We begin with a 116-residue nanobody modelled against a tail fiber assembly protein, or possibly one domain of it. All three of its CDR loops and part of its framework rest on a surface of strands, loops and helix.

Here is the target: MAIYFKDGFYHDDFGGFVPKGAVEISEEKYVELLEGQAKGKQIIGDSTGNPVLVEPQPSPAHELKEGEWIISPSKLTALLNEQRAAVWEKIKQNGTIIYAVACM

And here is the starting binder: QVQLQESGGGLVQAGGSLRLSCAASGNISIFLFIGWYRQAPGKEREFVAGIVLRRPRYADSVKGRFTISRDNAKNTVYLQMNSLKPEDTAVYYCAAQGPGGVGNYWGQGTQVTVSS

Co-folded model of the target and the binder:
């Protein structure tokens, strides 16, 4: 019975599918990864496909490149648009700003 | 899409026992991991006990005092906690991981308080 990693964890014992190219890891390594994740670290695949722990994602707009978290402009734009839409829905439910604009 | 519900927490005197339960909405026999973490105020969440594939594992601080078990027919995992100490006081979280992901499913937690 073995544990495999490819963008997620798998095992072959329950008639389960293991993706082509998945990397086998030991149970001890899997436990190490779970413990790091429980403390807030993130599990990602390295350049060889092995799972490793990295510092937690600083914000939803960050993505990991070459071991460093950097801001993705497209994710930042998407995050700001979601926040703007949520604020706009609250304004529409309260009706306050729409009336002010309509009076101008 | 798996929901976990803890129960069995409470207040107990040092030396006493409690049994925690974690009921899962999905089939626990397919999980790579199901088990328990705990977090005391001001401390990091720490592993307590879990079933990794089919083998129970325990943190050193609870070996010999805590026993993890599962009932696949009820989709439930139990943590029998004996010889409880004040340092066992924490919120206990059930956690599980199924195939295809890196994240855990988490329960909402159950408080365990051990008075001296």
């Amino acid at each position: 019975m073995a544990i495999y990693f490819k963008d997620g964890f798998y095992h072959d014992d329950f008639g389960g599918f293991v993706p082509k190219g998945a990397v086998e890891i030991s149970e001890e390594k899997y436990v190490e990864l779970l413990e790091g994740q429980a403390k807030g670290k993130q599990i990602i695949g390295d350049s060889t496909g092995n799972p490793v722990l990295v510092e937690p994602q600083p914000s939803p707009a960050h993505e990991l490149k070459e071991g460093e978290w950097i801001i993705s402009p497209s994710k930042l734009t998407a995050l700001l648009n979601e926040q703007r839409a949520a604020v706009w829905e609250k304004i529409k439910q309260n009706g306050t700003i729409i009336y002010a604009v309509a009076c101008m | 899409q798996v929901q976990l519900q803890e129960s069995g927490g409470g207040l107990v005197q040092a030396g006493g026992s409690l049994r925690l339960s974690c009921a899962a909405s999905g089939n626990i026999s397919i999980f790579l991991f199901i088990g328990w973490y705990r977090q005391a105020p001001g401390k990091e969440r720490e592993f307590v006990a879990g079933i990794v594939l089919r083998r129970p594992r325990y943190a050193d601080s609870v070996k010999g005092r805590f026993t993890i078990s599962r009932d696949n027919a009820k989709n439930t995992v139990y943590l029998q906690m004996n010889s409880l100490k004040p340092e066992d006081t924490a919120v206990y979280y059930c956690a599980a991981q199924g195939p295809g992901g890196v994240g855990n499913y988490w329960g909402q937690g159950t408080q365990v308080t051990v008075s001296s």

All structures and effects come from computation, and none from experiment. Numbering runs sequentially along each chain, without an antibody scheme.

The binder's CDR1 lies across target His11 and Tyr30, while its CDR2 arginines pair with target Asp13 and Glu27. CDR3 makes backbone hydrogen bonds to target Phe9 and Gln37, and the framework leans on target Glu35 and Ala38.

Our first variant combines Leu32→Ile, Gly101→Glu, Val102→Ile and Gly103→Asn. Upon these mutations, the complex is predicted to form more readily. In CDR1, Ile32 keeps the leucine's partners and adds target Ile3. In CDR3, Glu101 preserves the backbone bond to target Phe9, while Ile102 loses its packing against that residue. Asn103 and the neighbouring Asn104 backbone gain hydrogen bonds to target Gln37. Better hydrophobic fit and polar pairing may both help, but we cannot divide the credit. All four carry forward as the running best.

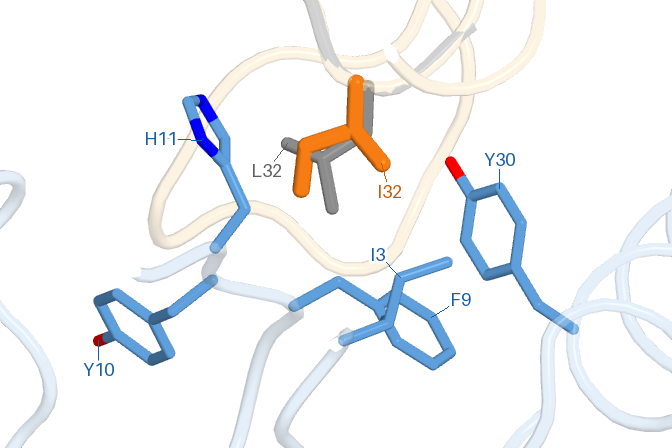
Leu32→Ile among target Ile3, Phe9, Tyr10, His11 and Tyr30, with the old side chain gray, the new one orange and the target blue. The close-ups each come from a single predicted structure, whose polar contacts are dashed; the discussion ignores those that don't recur across predictions.

Gln97→Asn in CDR3, compared with the running best, produces tighter predicted binding. The shorter amide still hydrogen-bonds to target Tyr30 and rests against it, but leaves target Phe9. Binder Asn103 also settles against target Gln37. Perhaps the shorter reach lets the loop sit more comfortably. We keep this mutation.

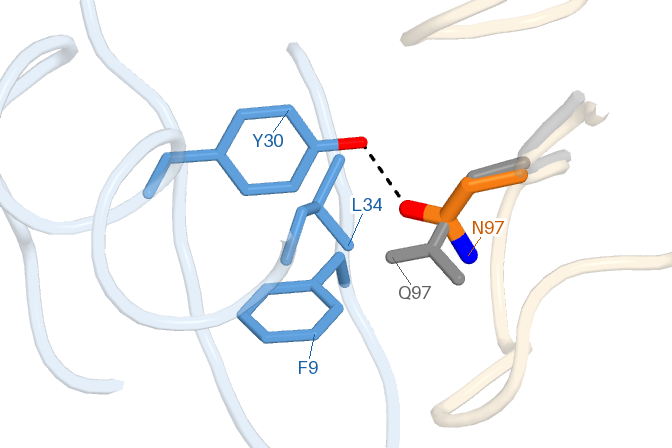
Gln97→Asn beside target Phe9, Tyr30 and Leu34.

With Phe31→Tyr, Asn97→Asp, Pro99→Phe and Ile102→Leu together, affinity is expected to decrease sharply. Tyr31 in CDR1 finds no lasting partner. In CDR3, Phe99 reaches target Tyr10 and His11, and Leu102 adds target Asp7 and Gly8. However, Asp97 loses the hydrogen bond to target Tyr30, and the backbone bonds from binder Glu101 and Asn104 disappear. Extra packing seems a poor trade for those bonds, though no single mutation can be blamed. We keep none.

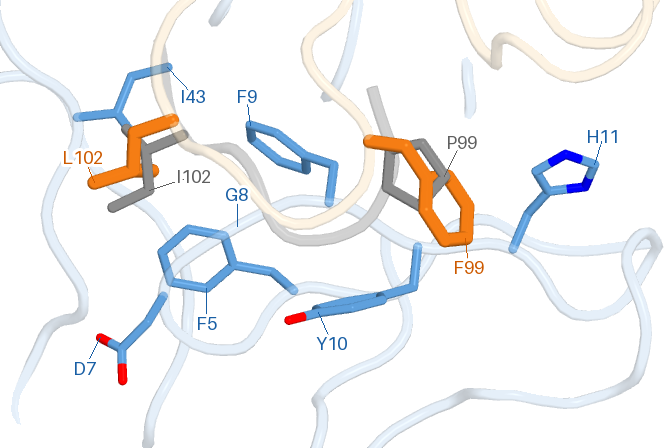
Ile102→Leu and Pro99→Phe near target Phe5, Asp7, Gly8, Tyr10 and His11.

For the Leu53→Met variant, predicted binding strength persists. This CDR2 leucine touches target Ile3 and His11, and the longer methionine extends to target Met1 and Ala2 as well. Reaching the end of the chain apparently adds little, so leucine stays.

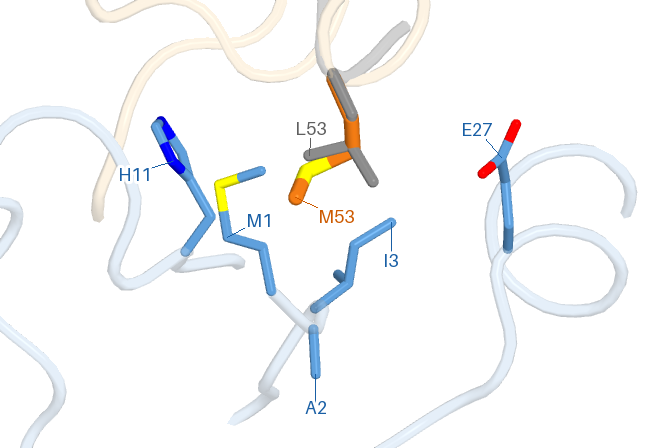
Leu53→Met with target Met1, Ala2, Ile3 and His11.

Upon Ser29→Phe in CDR1, the modelled complex forms about as readily. Serine only grazes target Phe14, and the new ring finds no stable resting place on the target. The running best is unchanged.

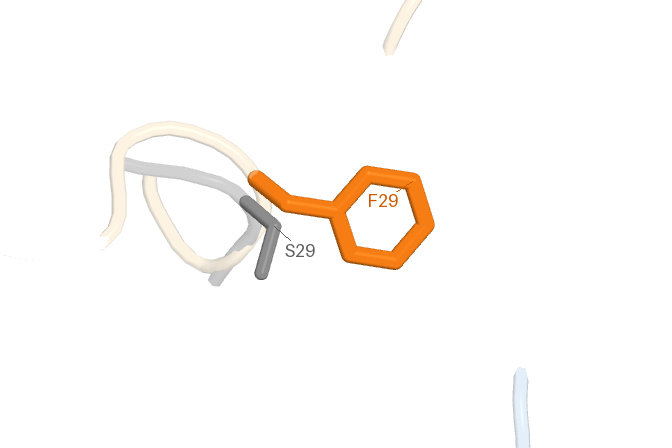
Ser29→Phe, with no target residue close enough to draw.

Next come Phe33→Val, Leu53→Lys, Arg54→Met and Gly98→Phe, which together produce looser predicted binding than the running best. In CDR1, the smaller Val33 retains target Tyr30 but lets go of Leu34, which binder Asn97 now touches. In CDR2, Met54 loses the arginine's contacts, while Lys53 takes over the salt bridge to target Asp13, hydrogen-bonds to His11 and leaves Ile3. Phe98, like the glycine before it, only skims target Phe9. Thinner hydrophobic packing could explain the decline, but the effects are entangled. We set all four aside.

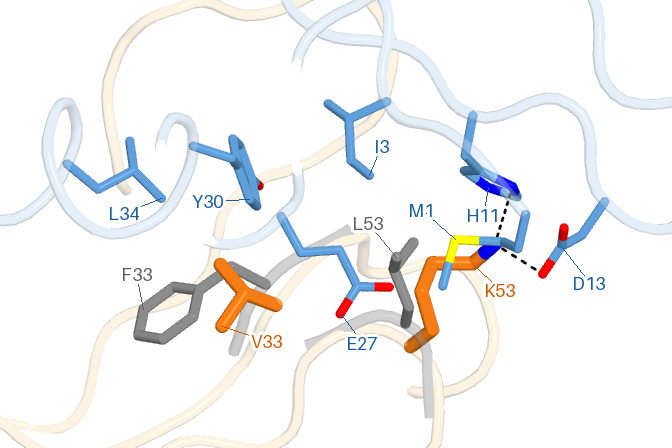
Leu53→Lys and Phe33→Val with target Ile3, His11, Asp13, Tyr30 and Leu34.

In the event of Ser29→Tyr, affinity is expected to stay put. This ring does lie against target Phe14, where serine scarcely reached, yet the aromatic contact seems to be worth little. Serine remains.

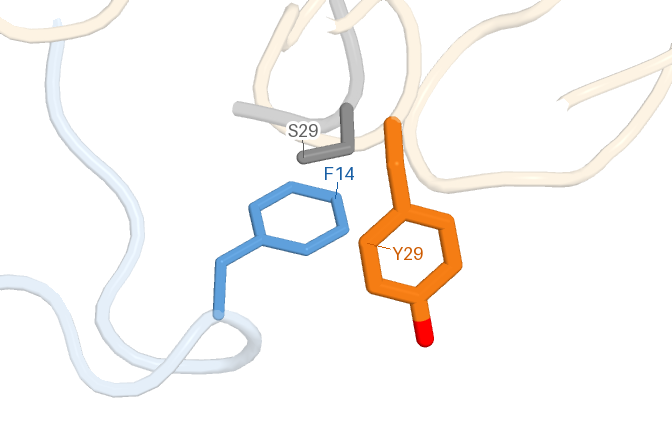
Ser29→Tyr next to target Phe14.

For the Arg54→Val variant, computed binding strength holds. This CDR2 position gives up a salt bridge to target Asp13 and contact with Phe14, touching target Met1 instead. Salt bridges often contribute little when water competes for the charges, which may apply here. We retain arginine.

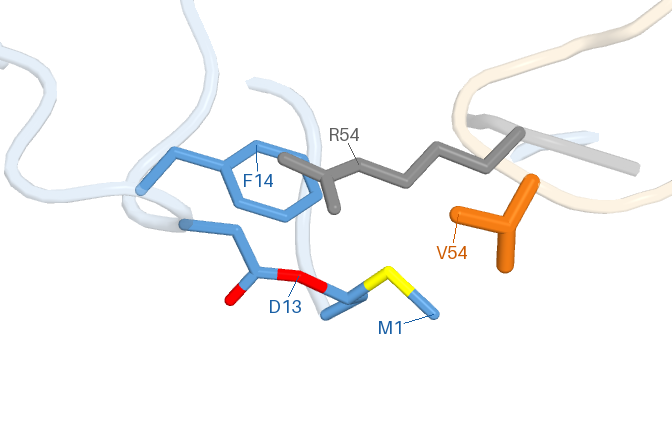
Arg54→Val near target Met1, Asp13 and Phe14.

Upon Pro99→Leu in CDR3, the complex is predicted to form as readily as before. Proline just brushes target Phe9, whereas leucine leans on Tyr10, and binder Asn97 picks up target Leu34. These additions bring no clear benefit, so proline stays.

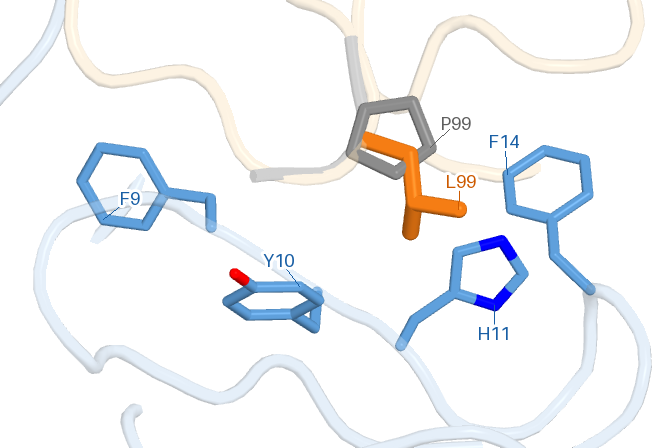
Pro99→Leu with target Phe9, Tyr10, His11 and Phe14.

Asn104→Met in CDR3, compared with the running best, produces tighter modelled binding. The backbone hydrogen bond to target Gln37 survives, and the side chain now lies over target Leu34 and Ala38. A flexible, nonpolar methionine plausibly suits this hydrophobic face of the helix better than a short amide. Binder Arg54 also gains contact with target Met1. We carry Met104 forward.

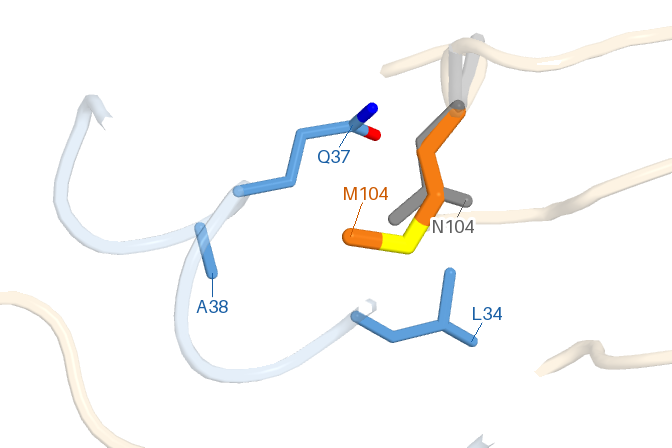
Asn104→Met beside target Leu34, Gln37 and Ala38.

With Ile30→Met, Arg54→Thr, Gly100→Leu and Glu101→Leu together, affinity is expected to fall steeply. Met30 in CDR1 loses the backbone hydrogen bond to target His11, and Thr54 has no steady partner. Both CDR3 leucines keep their backbone bonds to target Phe9. New contacts, including binder Leu100 with target Tyr10 and a salt bridge from framework Glu44 to target Lys39, fail to compensate. Since valine is tolerated at 54, the lost His11 bond or a shifted pose seems likelier to matter than the missing arginine, but neither is isolated. The running best stands.

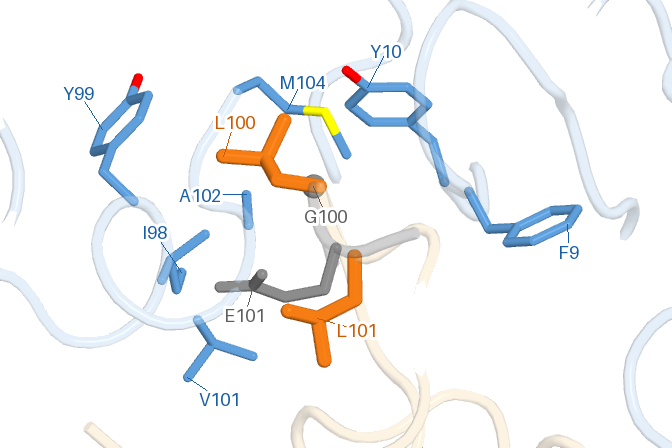
Gly100→Leu and Glu101→Leu, with the old binder laid onto the new pose, near target Phe9, Tyr10, Ile98, Tyr99, Val101, Ala102 and Met104.

For the Val52→Ile variant, predicted binding strength is much the same. Both CDR2 side chains sit against target Glu27 and Tyr30, so the extra carbon finds no new partner. Binder Arg54 slips from target Met1, and binder Met104 from target Ala38. We stay with valine.

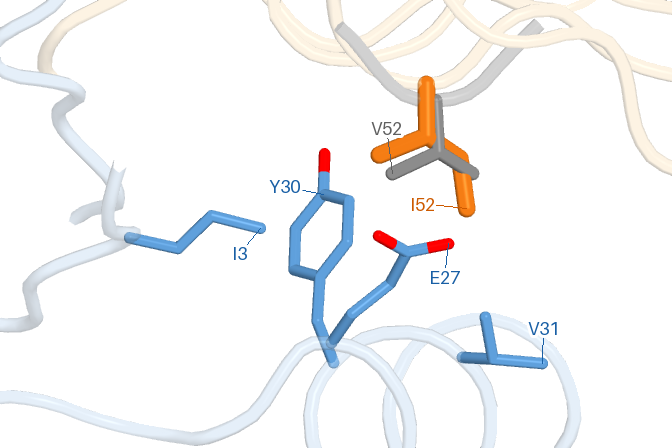
Val52→Ile among target Ile3, Glu27, Tyr30 and Val31.

Upon Arg55→Tyr in CDR2, the modelled complex forms about as readily. A salt bridge to target Glu27 gives way to contact with target Met1, while binder Phe47 and Met104 lose touch with target Glu35 and Ala38, respectively. This charge pair also looks replaceable, but with nothing gained, arginine remains.

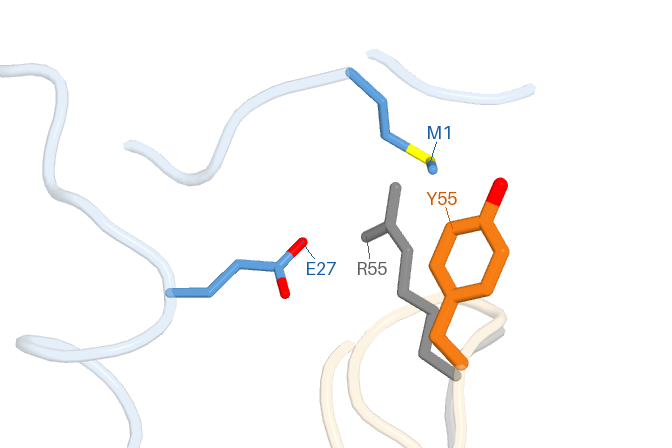
Arg55→Tyr with target Met1 and Glu27.

Ile102→Val restores the starting CDR3 residue and produces predicted binding equivalent to the running best. Valine loses target Phe5 but keeps Ile43 and the backbone bond to Gln37. That suggests isoleucine is not the main source of our first variant's gain, though it stays in place.

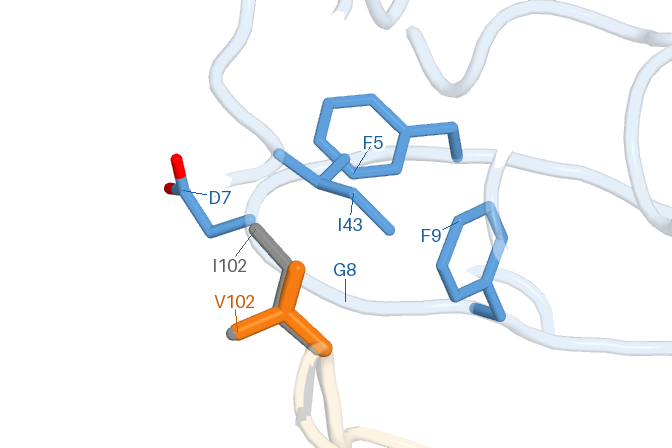
Ile102→Val near target Phe5, Phe9 and Ile43.

In the event of Arg54→Val, now with binder Met104 present, affinity is again expected to stay put. Valine keeps target Met1 while losing Asp13 and Phe14, and binder Met104 leaves target Ala38. The salt bridge appears dispensable in both settings, and the running best is unchanged.

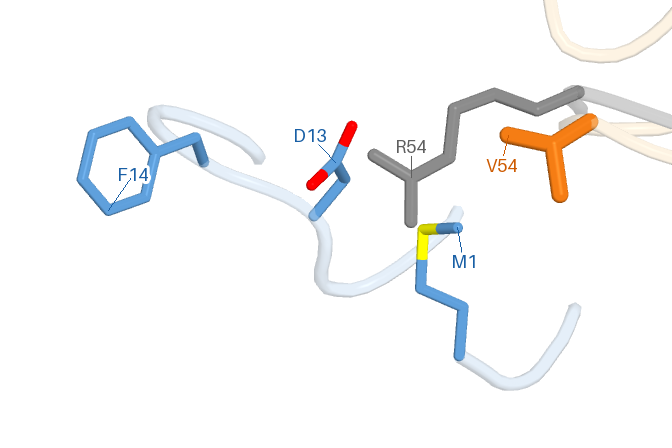
Arg54→Val alongside target Met1, Asp13 and Phe14.

For the Leu53→Ile variant, computed binding strength persists. Isoleucine holds target Ile3 and His11 and adds Met1, while binder Met104 again leaves target Ala38. As with methionine, a similar hydrophobic side chain seems to serve equally well. We keep leucine.

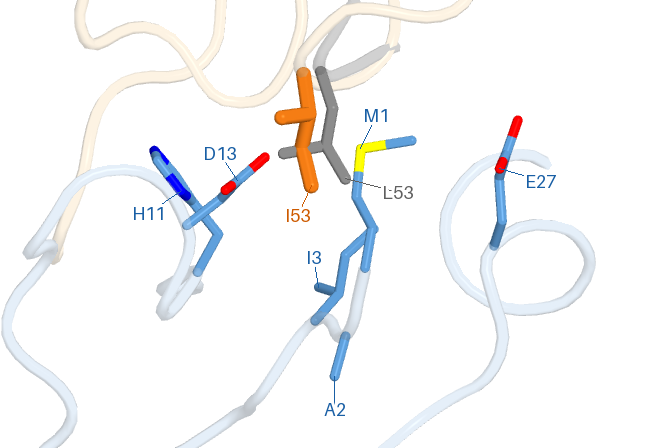
Leu53→Ile with target Met1, Ile3 and His11.

Upon Phe33→Trp in CDR1, the complex is predicted to form about as readily. The larger ring keeps target Tyr30 and Leu34 and adds Val31, but among other shifts, framework Phe47 loses target Glu35. Gains and losses may cancel, and phenylalanine stays.

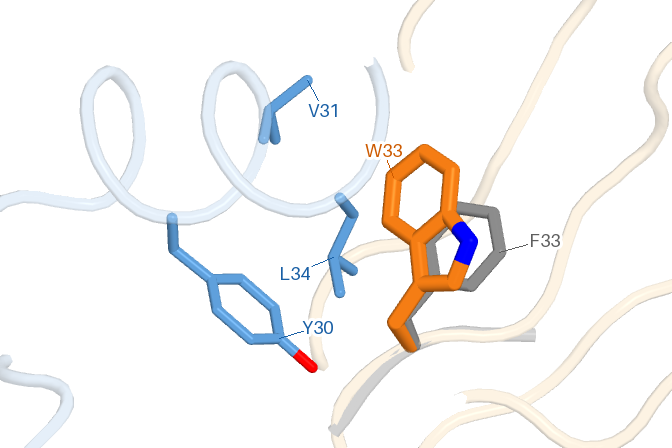
Phe33→Trp against target Tyr30, Val31 and Leu34.

The best design overall therefore carries Leu32→Ile, Gln97→Asn, Gly101→Glu, Val102→Ile, Gly103→Asn and Asn104→Met. It is predicted to bind far better than the start, with a confidently modelled interface.

Here is its sequence: QVQLQESGGGLVQAGGSLRLSCAASGNISIFIFIGWYRQAPGKEREFVAGIVLRRPRYADSVKGRFTISRDNAKNTVYLQMNSLKPEDTAVYYCAANGPGEINMYWGQGTQVTVSS

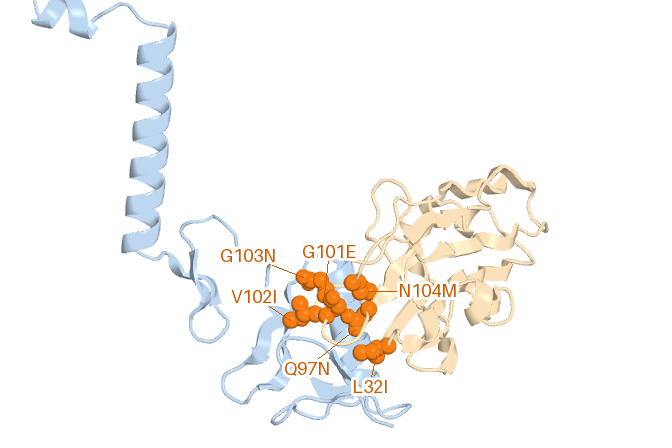
The whole final complex, with the target pale blue, the binder pale orange and the side chains that differ from the start as orange spheres.

So what does this target want? The predictions favor hydrophobic cover over its strands and helix: binder Ile32 among target Ile3, Phe9 and Tyr30, an aromatic ring at binder 33, and methionine at binder 104 over target Leu34 and Ala38. They also favor a short, neutral amide at binder 97 for target Tyr30, and the best design pairs Asn103 with target Gln37. Backbone hydrogen bonds from binder 30, 100 to 102 and 104 complete the interface. Of these choices, only Asn97 and Met104 show a benefit on their own.

Similar aliphatic side chains appear interchangeable at binder 52, 53 and 102, while 29, 54, 55 and 99 tolerate the single mutations tried without reward. The predictions disfavor combinations that break the CDR1 or CDR3 hydrogen bonds or thin the central packing, even when new contacts appear elsewhere.